Client: The target is a DUF4442 domain-containing protein from Solirubrobacterales: MADLEPLRAGLEQAVPFNQHLGLVIEEVALGRGVVRLPDDEQLRNHTGSQHASALFAAGQAASAAAIAAAFVDQLPHLELLPQDSQINYNKVSRGPILATGVLGSDPEALLDELSRAGCVEFTVDVSLVDGAKDTVATLTVRWLVRHAQEK

The starting minibinder is: HRNMSPGEREREKKRRIAILEMNIFVLDRSYKYAAGSMTPEQKREVAEKMKALKDELARVKAQ

Predicted complex (target, then binder):
Amino acid sequence: MADLEPLRAGLEQAVPFNQHLGLVIEEVALGRGVVRLPDDEQLRNHTGSQHASALFAAGQAASAAAIAAAFVDQLPHLELLPQDSQINYNKVSRGPILATGVLGSDPEALLDELSRAGCVEFTVDVSLVDGAKDTVATLTVRWLVRHAQEK
Amino acid sequence: HRNMSPGEREREKKRRIAILEMNIFVLDRSYKYAAGSMTPEQKREVAEKMKALKDELARVKAQ
């Protein structure tokens, strides 16, 4: 298996907003990404739990991490575009959050469709778990991946 | 920026290095994946981009 550490480290550093939140990409693997949202006072709401928007950002980052490896061999030629998302806030969160994104579709099938049609749409499911091991939120992101326009 | 602390400057340097290393990694893998279907001009363009990335990485590391 190819070493994906440069991809993981680069993704962790690429988005200034994610760096502002202190997001750490724990893992980039084929079809799976793991992101940690720290328990930082600046990210808390008025009751001391994680701000809903910080949870969303962590989930979105995990979704991006979940798909990066599947497209890594063509990335310079692709646009990877979130189209919509749905998040459910199930419980009040405590402590740091671990967001795990999982690509349900077969990467080979996605690459085949991208080749045939020039674009492909699919979803990533994300589970957000707090320090007490409770699932505090779930997120689904719909992605569009297509060939970039050549200049 | 003139106003960056030494710690902020070191974090920004680390960030720049990580992004450059990722870009080099991705470009190298994309080239190896696609090289059999590339024209000589396309190969030369990739080589030029790769050199530019590696030169910039060396400059940032030397700061």

Consultant: Every structure and outcome here comes from a computer prediction, with nothing measured in a lab.

Client: The first candidate changes binder Arg11 to Lys, Ala34 to Asp and Thr39 to Ser. None keeps steady contact with the target. What happens?

Consultant: Predicted binding is much weaker, and no reliable pose emerges. The original contacts don't explain the loss.

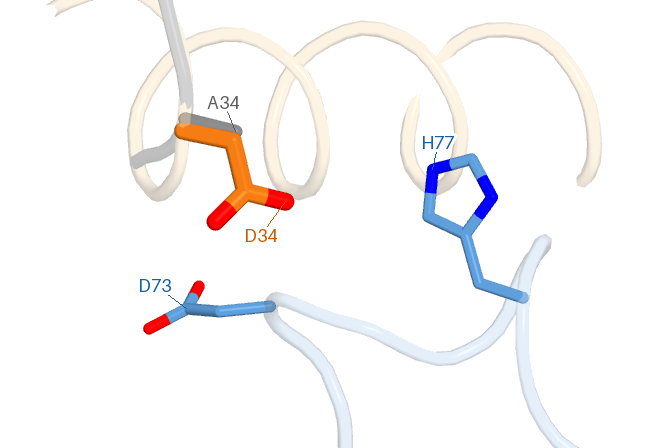
Ala34 to Asp overlaid on the earlier pose near target Asp73 and His77, with the old side chain gray, the new orange and target residues blue. In every panel, a dashed line is a polar contact in that particular model; a bond that most other predictions lack is treated as absent in the text.

Client: What about Phe25 to Asp? The phenylalanine rests on target Leu4, Pro6 and Leu7.

Consultant: That is predicted to destabilize the complex severely, leaving its arrangement uncertain. A small, charged side chain probably cannot replace a ring on this nonpolar patch.

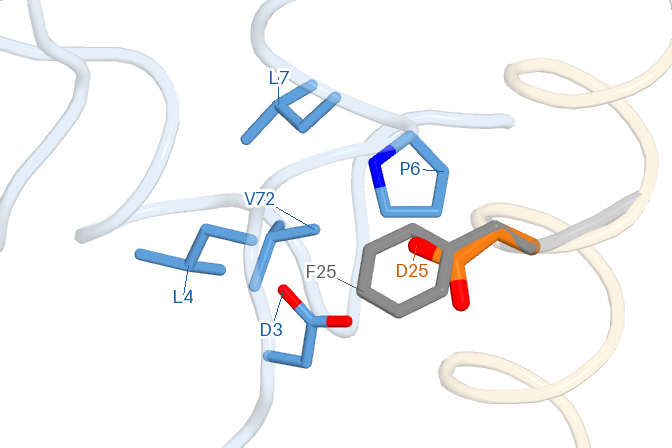
Phe25 to Asp overlaid on the earlier pose, beside target Leu4, Pro6 and Leu7.

Client: And Val26 to Trp, where valine sits against target Leu75 and Pro76?

Consultant: The candidate falls far behind in the prediction, without a dependable pose. Tryptophan may be too bulky here.

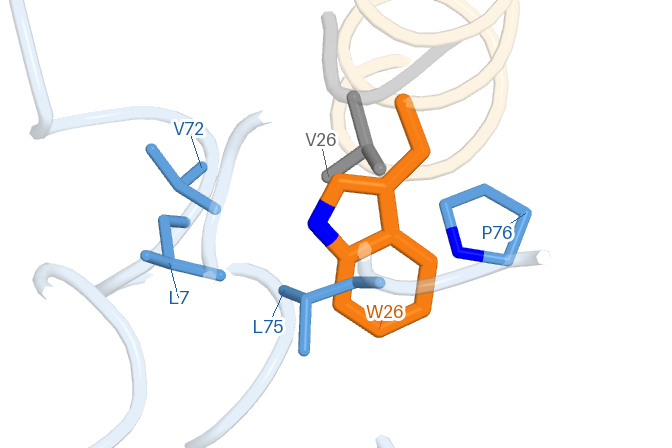
Val26 to Trp near target Leu75 and Pro76.

Client: Take Arg15 to Ala, Val26 to Phe and Arg29 to Lys together. Arg15 hydrogen-bonds to target Gln19 and the Gln13 backbone, Val26 meets target Leu75 and Pro76, and Arg29 forms a salt bridge with target Asp73.

Consultant: It is much less likely to bind, by the model, which cannot place it confidently. Lost hydrogen bonds, crowding or an altered salt bridge could each contribute.

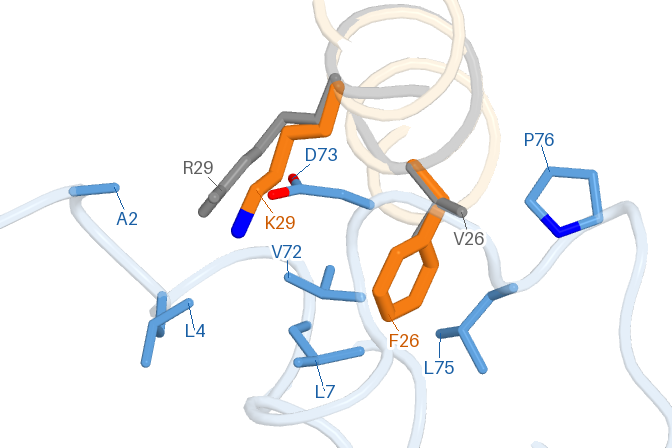
Val26 to Phe and Arg29 to Lys overlaid on the earlier pose, near target Asp73, Leu75 and Pro76.

Client: Pro40 to Glu? It lies in the binder's second helix, with no lasting target contact.

Consultant: This is predicted to weaken binding sharply, and the pose becomes unreliable. The contacts offer no explanation.

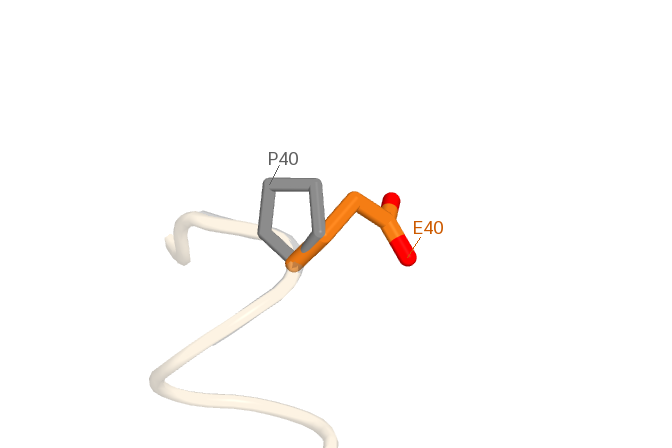
Pro40 to Glu overlaid on the earlier pose, with no target residue nearby.

Client: Next come Ala18 to Gly, Ser30 to Gln and Tyr33 to Arg. On the target, Ala18 touches Gln13, Ser30 meets Pro76 and hydrogen-bonds to the Asp73 backbone, and Tyr33 lies against Asp73 and Gln74.

Consultant: Predicted binding is about unchanged, so the starting sequence remains the working design. Gly18 only grazes target Gly10, Gln30 keeps the backbone hydrogen bond, and Arg33 forms a salt bridge with target Asp73. Binder Arg15 loses its hydrogen bond to the target's Gln13 backbone, while binder Arg11 reaches target Gln19. Gains and losses may cancel.

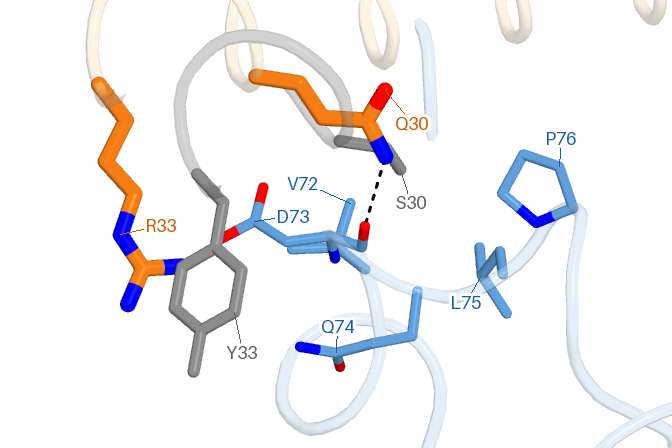
Ser30 to Gln and Tyr33 to Arg near target Asp73, Gln74 and Pro76.

Client: How about Phe25 to Trp, at the ring resting on target Leu4, Pro6 and Leu7?

Consultant: It is predicted to strengthen binding, and becomes the working design. Trp25 keeps those contacts and adds target Val72, which binder Arg29 now touches too. The larger ring probably covers more nonpolar surface.

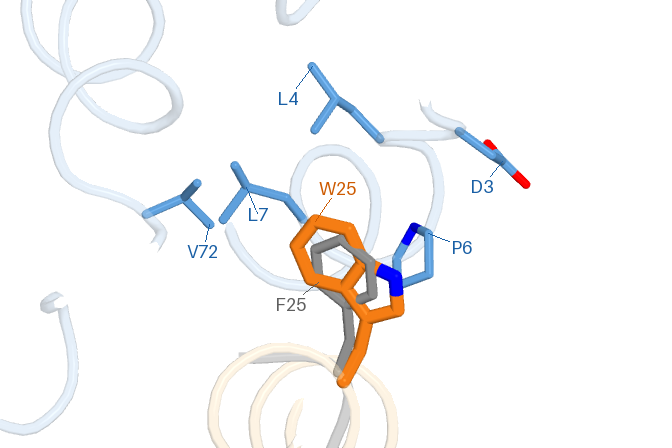
Phe25 to Trp among target Leu4, Pro6, Leu7 and Val72.

Client: Now Arg15 to Val, Met22 to Arg and Arg29 to Leu. On the target, Arg15 contacts Gln13 and Gln19, Met22 covers Pro6, Leu7, Gly10 and Leu11, and Arg29 meets Val72 and Asp73.

Consultant: Predicted binding drops steeply, with no trustworthy pose. Plausibly the chemistry is backwards, putting charge on a greasy patch and hydrocarbon beside polar partners.

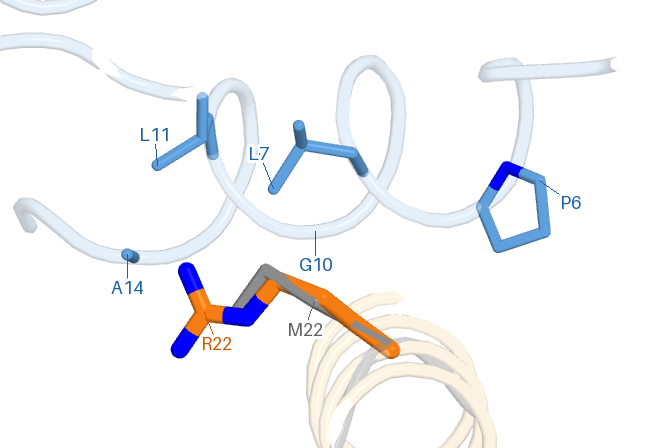
Met22 to Arg overlaid on the earlier pose, near target Leu7, Gly10 and Leu11.

Client: Tyr33 to His alone? The tyrosine contacts target Asp73 and Gln74.

Consultant: The prediction puts it roughly level, and the working design stays. His33 keeps only target Asp73, suggesting the Gln74 contact is dispensable here.

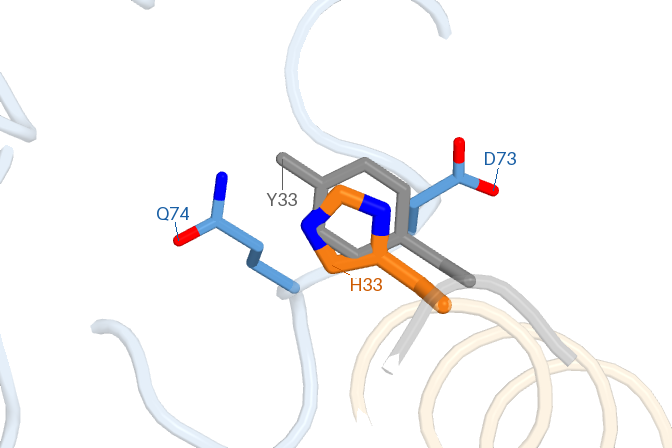
Tyr33 to His beside target Asp73 and Gln74.

Client: Consider Arg15 to Phe, Met22 to Phe and Val26 to Ser. Their target partners are Gln13 and Gln19, the patch around Leu7, and Leu75 and Pro76, respectively.

Consultant: This comes out far behind in the prediction, with no settled placement. Phenylalanine lacks arginine's hydrogen-bonding groups and methionine's flexibility, and serine offers little nonpolar surface. Any of these might matter.

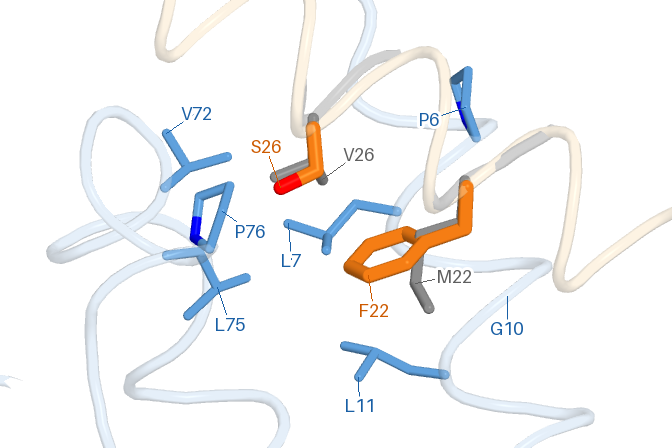
Met22 to Phe and Val26 to Ser overlaid on the earlier pose, near target Leu7, Leu11, Leu75 and Pro76.

Client: What of Arg15 to Gln, Ala18 to Pro and Arg29 to Pro? The first two touch target Gln13, and Arg29 pairs with target Asp73.

Consultant: These mutations are predicted to destabilize the complex greatly, and no convincing pose remains. Two prolines probably disrupt the binder's first helix, which carries the interface.

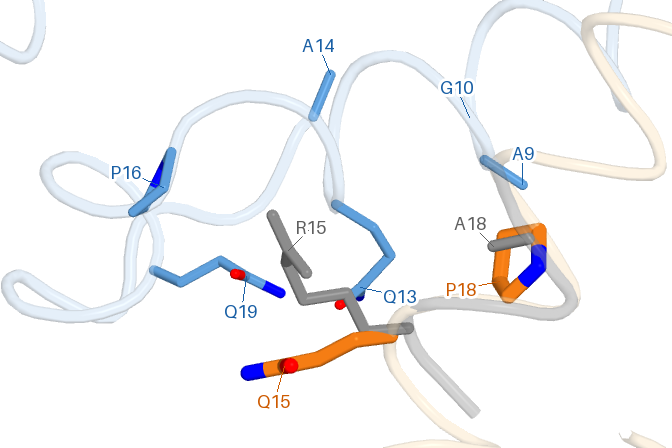
Ala18 to Pro and Arg15 to Gln near target Gln13 and Gln19.

Client: Ala34 to Asp by itself? The alanine has no steady target partner.

Consultant: Predicted binding is weaker, even though Asp34 gains a hydrogen bond to target His77. The cost may come from stripping water off the charge, or from placing it near the helix's C-terminal end, where acids are unfavorable.

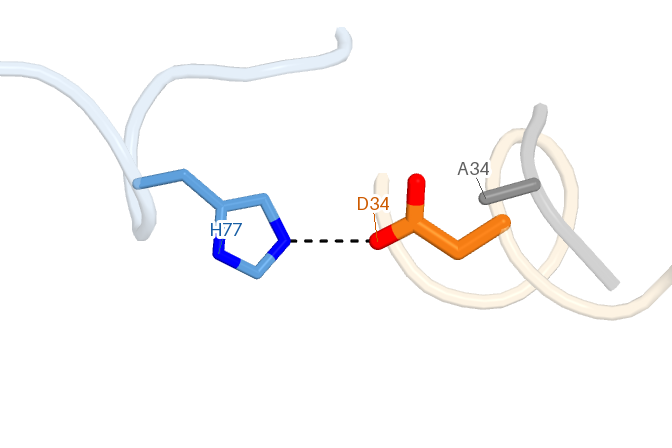
Ala34 to Asp beside target His77.

Client: Then Ala18 to Gly, Leu27 to Phe and Arg29 to Gln. Ala18 touches target Gln13, Leu27 just brushes target Pro76, and Arg29 pairs with target Asp73.

Consultant: By the model, it is far less likely to bind, and its position is unresolved. Gly18 was tolerated in another combination, so the missing positive charge or the added ring seems more suspect.

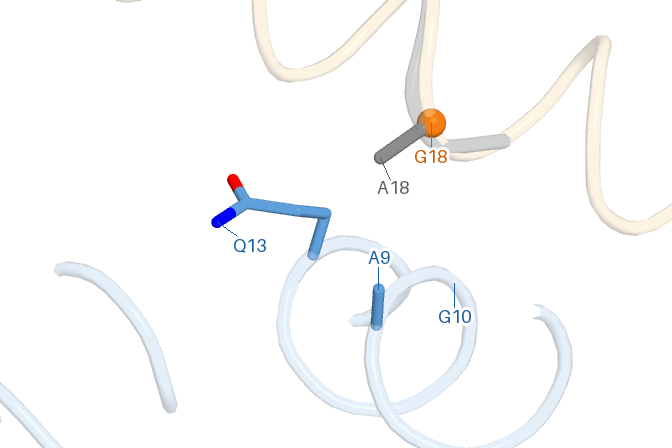
Ala18 to Gly overlaid on the earlier pose, near target Ala9, Gly10 and Gln13.

Client: What about Trp25 to Phe, Tyr33 to His and Ala52 to Ser? On the target, Trp25 covers Leu4, Pro6, Leu7 and Val72, and Tyr33 meets Asp73 and Gln74. Ala52, in the binder's second helix, has no steady partner.

Consultant: It comes out ahead in the prediction and becomes the working design. Phe25 gives up target Val72, His33 touches both of tyrosine's partners, and Ser52 stays off the interface. Binder Ser30 loses its hydrogen bond to the target's Asp73 backbone. The contacts don't explain the gain, and no single mutation can be credited.

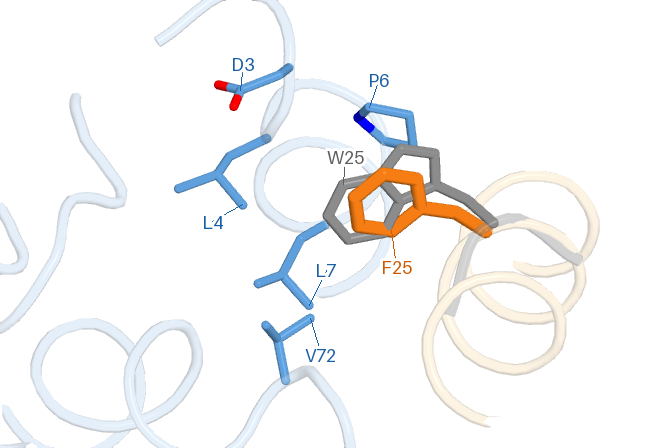
Trp25 to Phe among target Leu4, Pro6, Leu7 and Val72.

Client: Glu21 to Lys, Arg29 to Asn and His33 to Arg? Glu21 skims target Pro6, Arg29 pairs with target Asp73, and His33 touches target Asp73 and Gln74.

Consultant: The set is predicted to weaken binding greatly, leaving no credible pose. Arg33 was tolerated earlier alongside Arg29, so losing the latter's salt bridge is a plausible cause, though Lys21 may contribute.

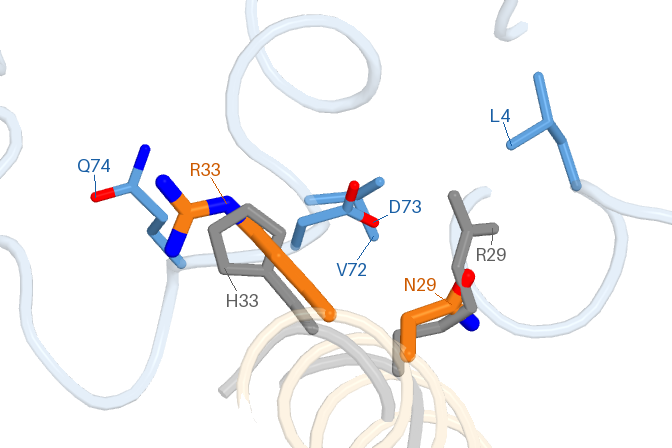
Arg29 to Asn and His33 to Arg near target Asp73 and Gln74.

Client: And Ser5 to Thr, Ala35 to Val and Pro40 to Glu, all without steady target contacts?

Consultant: Predicted binding hardly moves, so the working design stays. None gains a partner, and binder Val26 loses target Leu75. Glu40 was very costly alone in the starting design, so its effect apparently depends on the surrounding sequence.

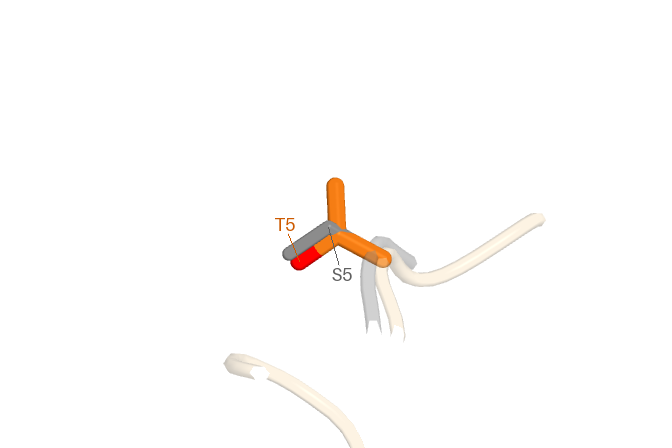
Ser5 to Thr, with no target residue nearby.

Client: Which design is best overall?

Consultant: The one differing from the start by Tyr33 to His and Ala52 to Ser. Its interface is confidently modelled, and its predicted binding is much stronger than the start's: HRNMSPGEREREKKRRIAILEMNIFVLDRSYKHAAGSMTPEQKREVAEKMKSLKDELARVKAQ

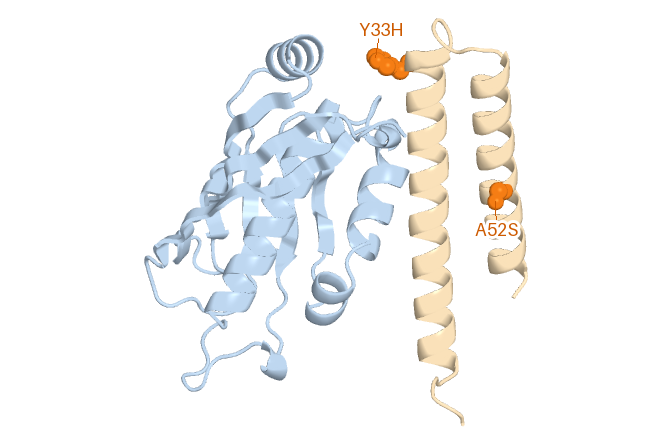
The final complex, with the target pale blue, the binder pale orange and the changed side chains as orange spheres.

Client: So what does this target want from a binder?

Consultant: The predictions favor a helix with a nonpolar center and polar flanks. Binder position 25 suits an aromatic ring against target Leu4, Pro6 and Leu7. Beside it, flexible Met22 covers target Leu7, Gly10 and Leu11, compact Val26 meets target Leu75 and Pro76, and Ala18 and Ile19 rest against target Gln13.

On the flanks, the predictions favor keeping Arg15, which hydrogen-bonds to target Gln19, and Arg29, which pairs with target Asp73. Every candidate replacing either fell far behind, though always with other mutations. Positions 30 and 33 seem more tolerant: in the best design, Ser30 hydrogen-bonds to target His77 and His33 lies against target Asp73 and Gln74.

The predictions argue against aspartate at binder positions 25 and 34, tryptophan at 26 and, less certainly, charge at 22 or prolines within the binding helix.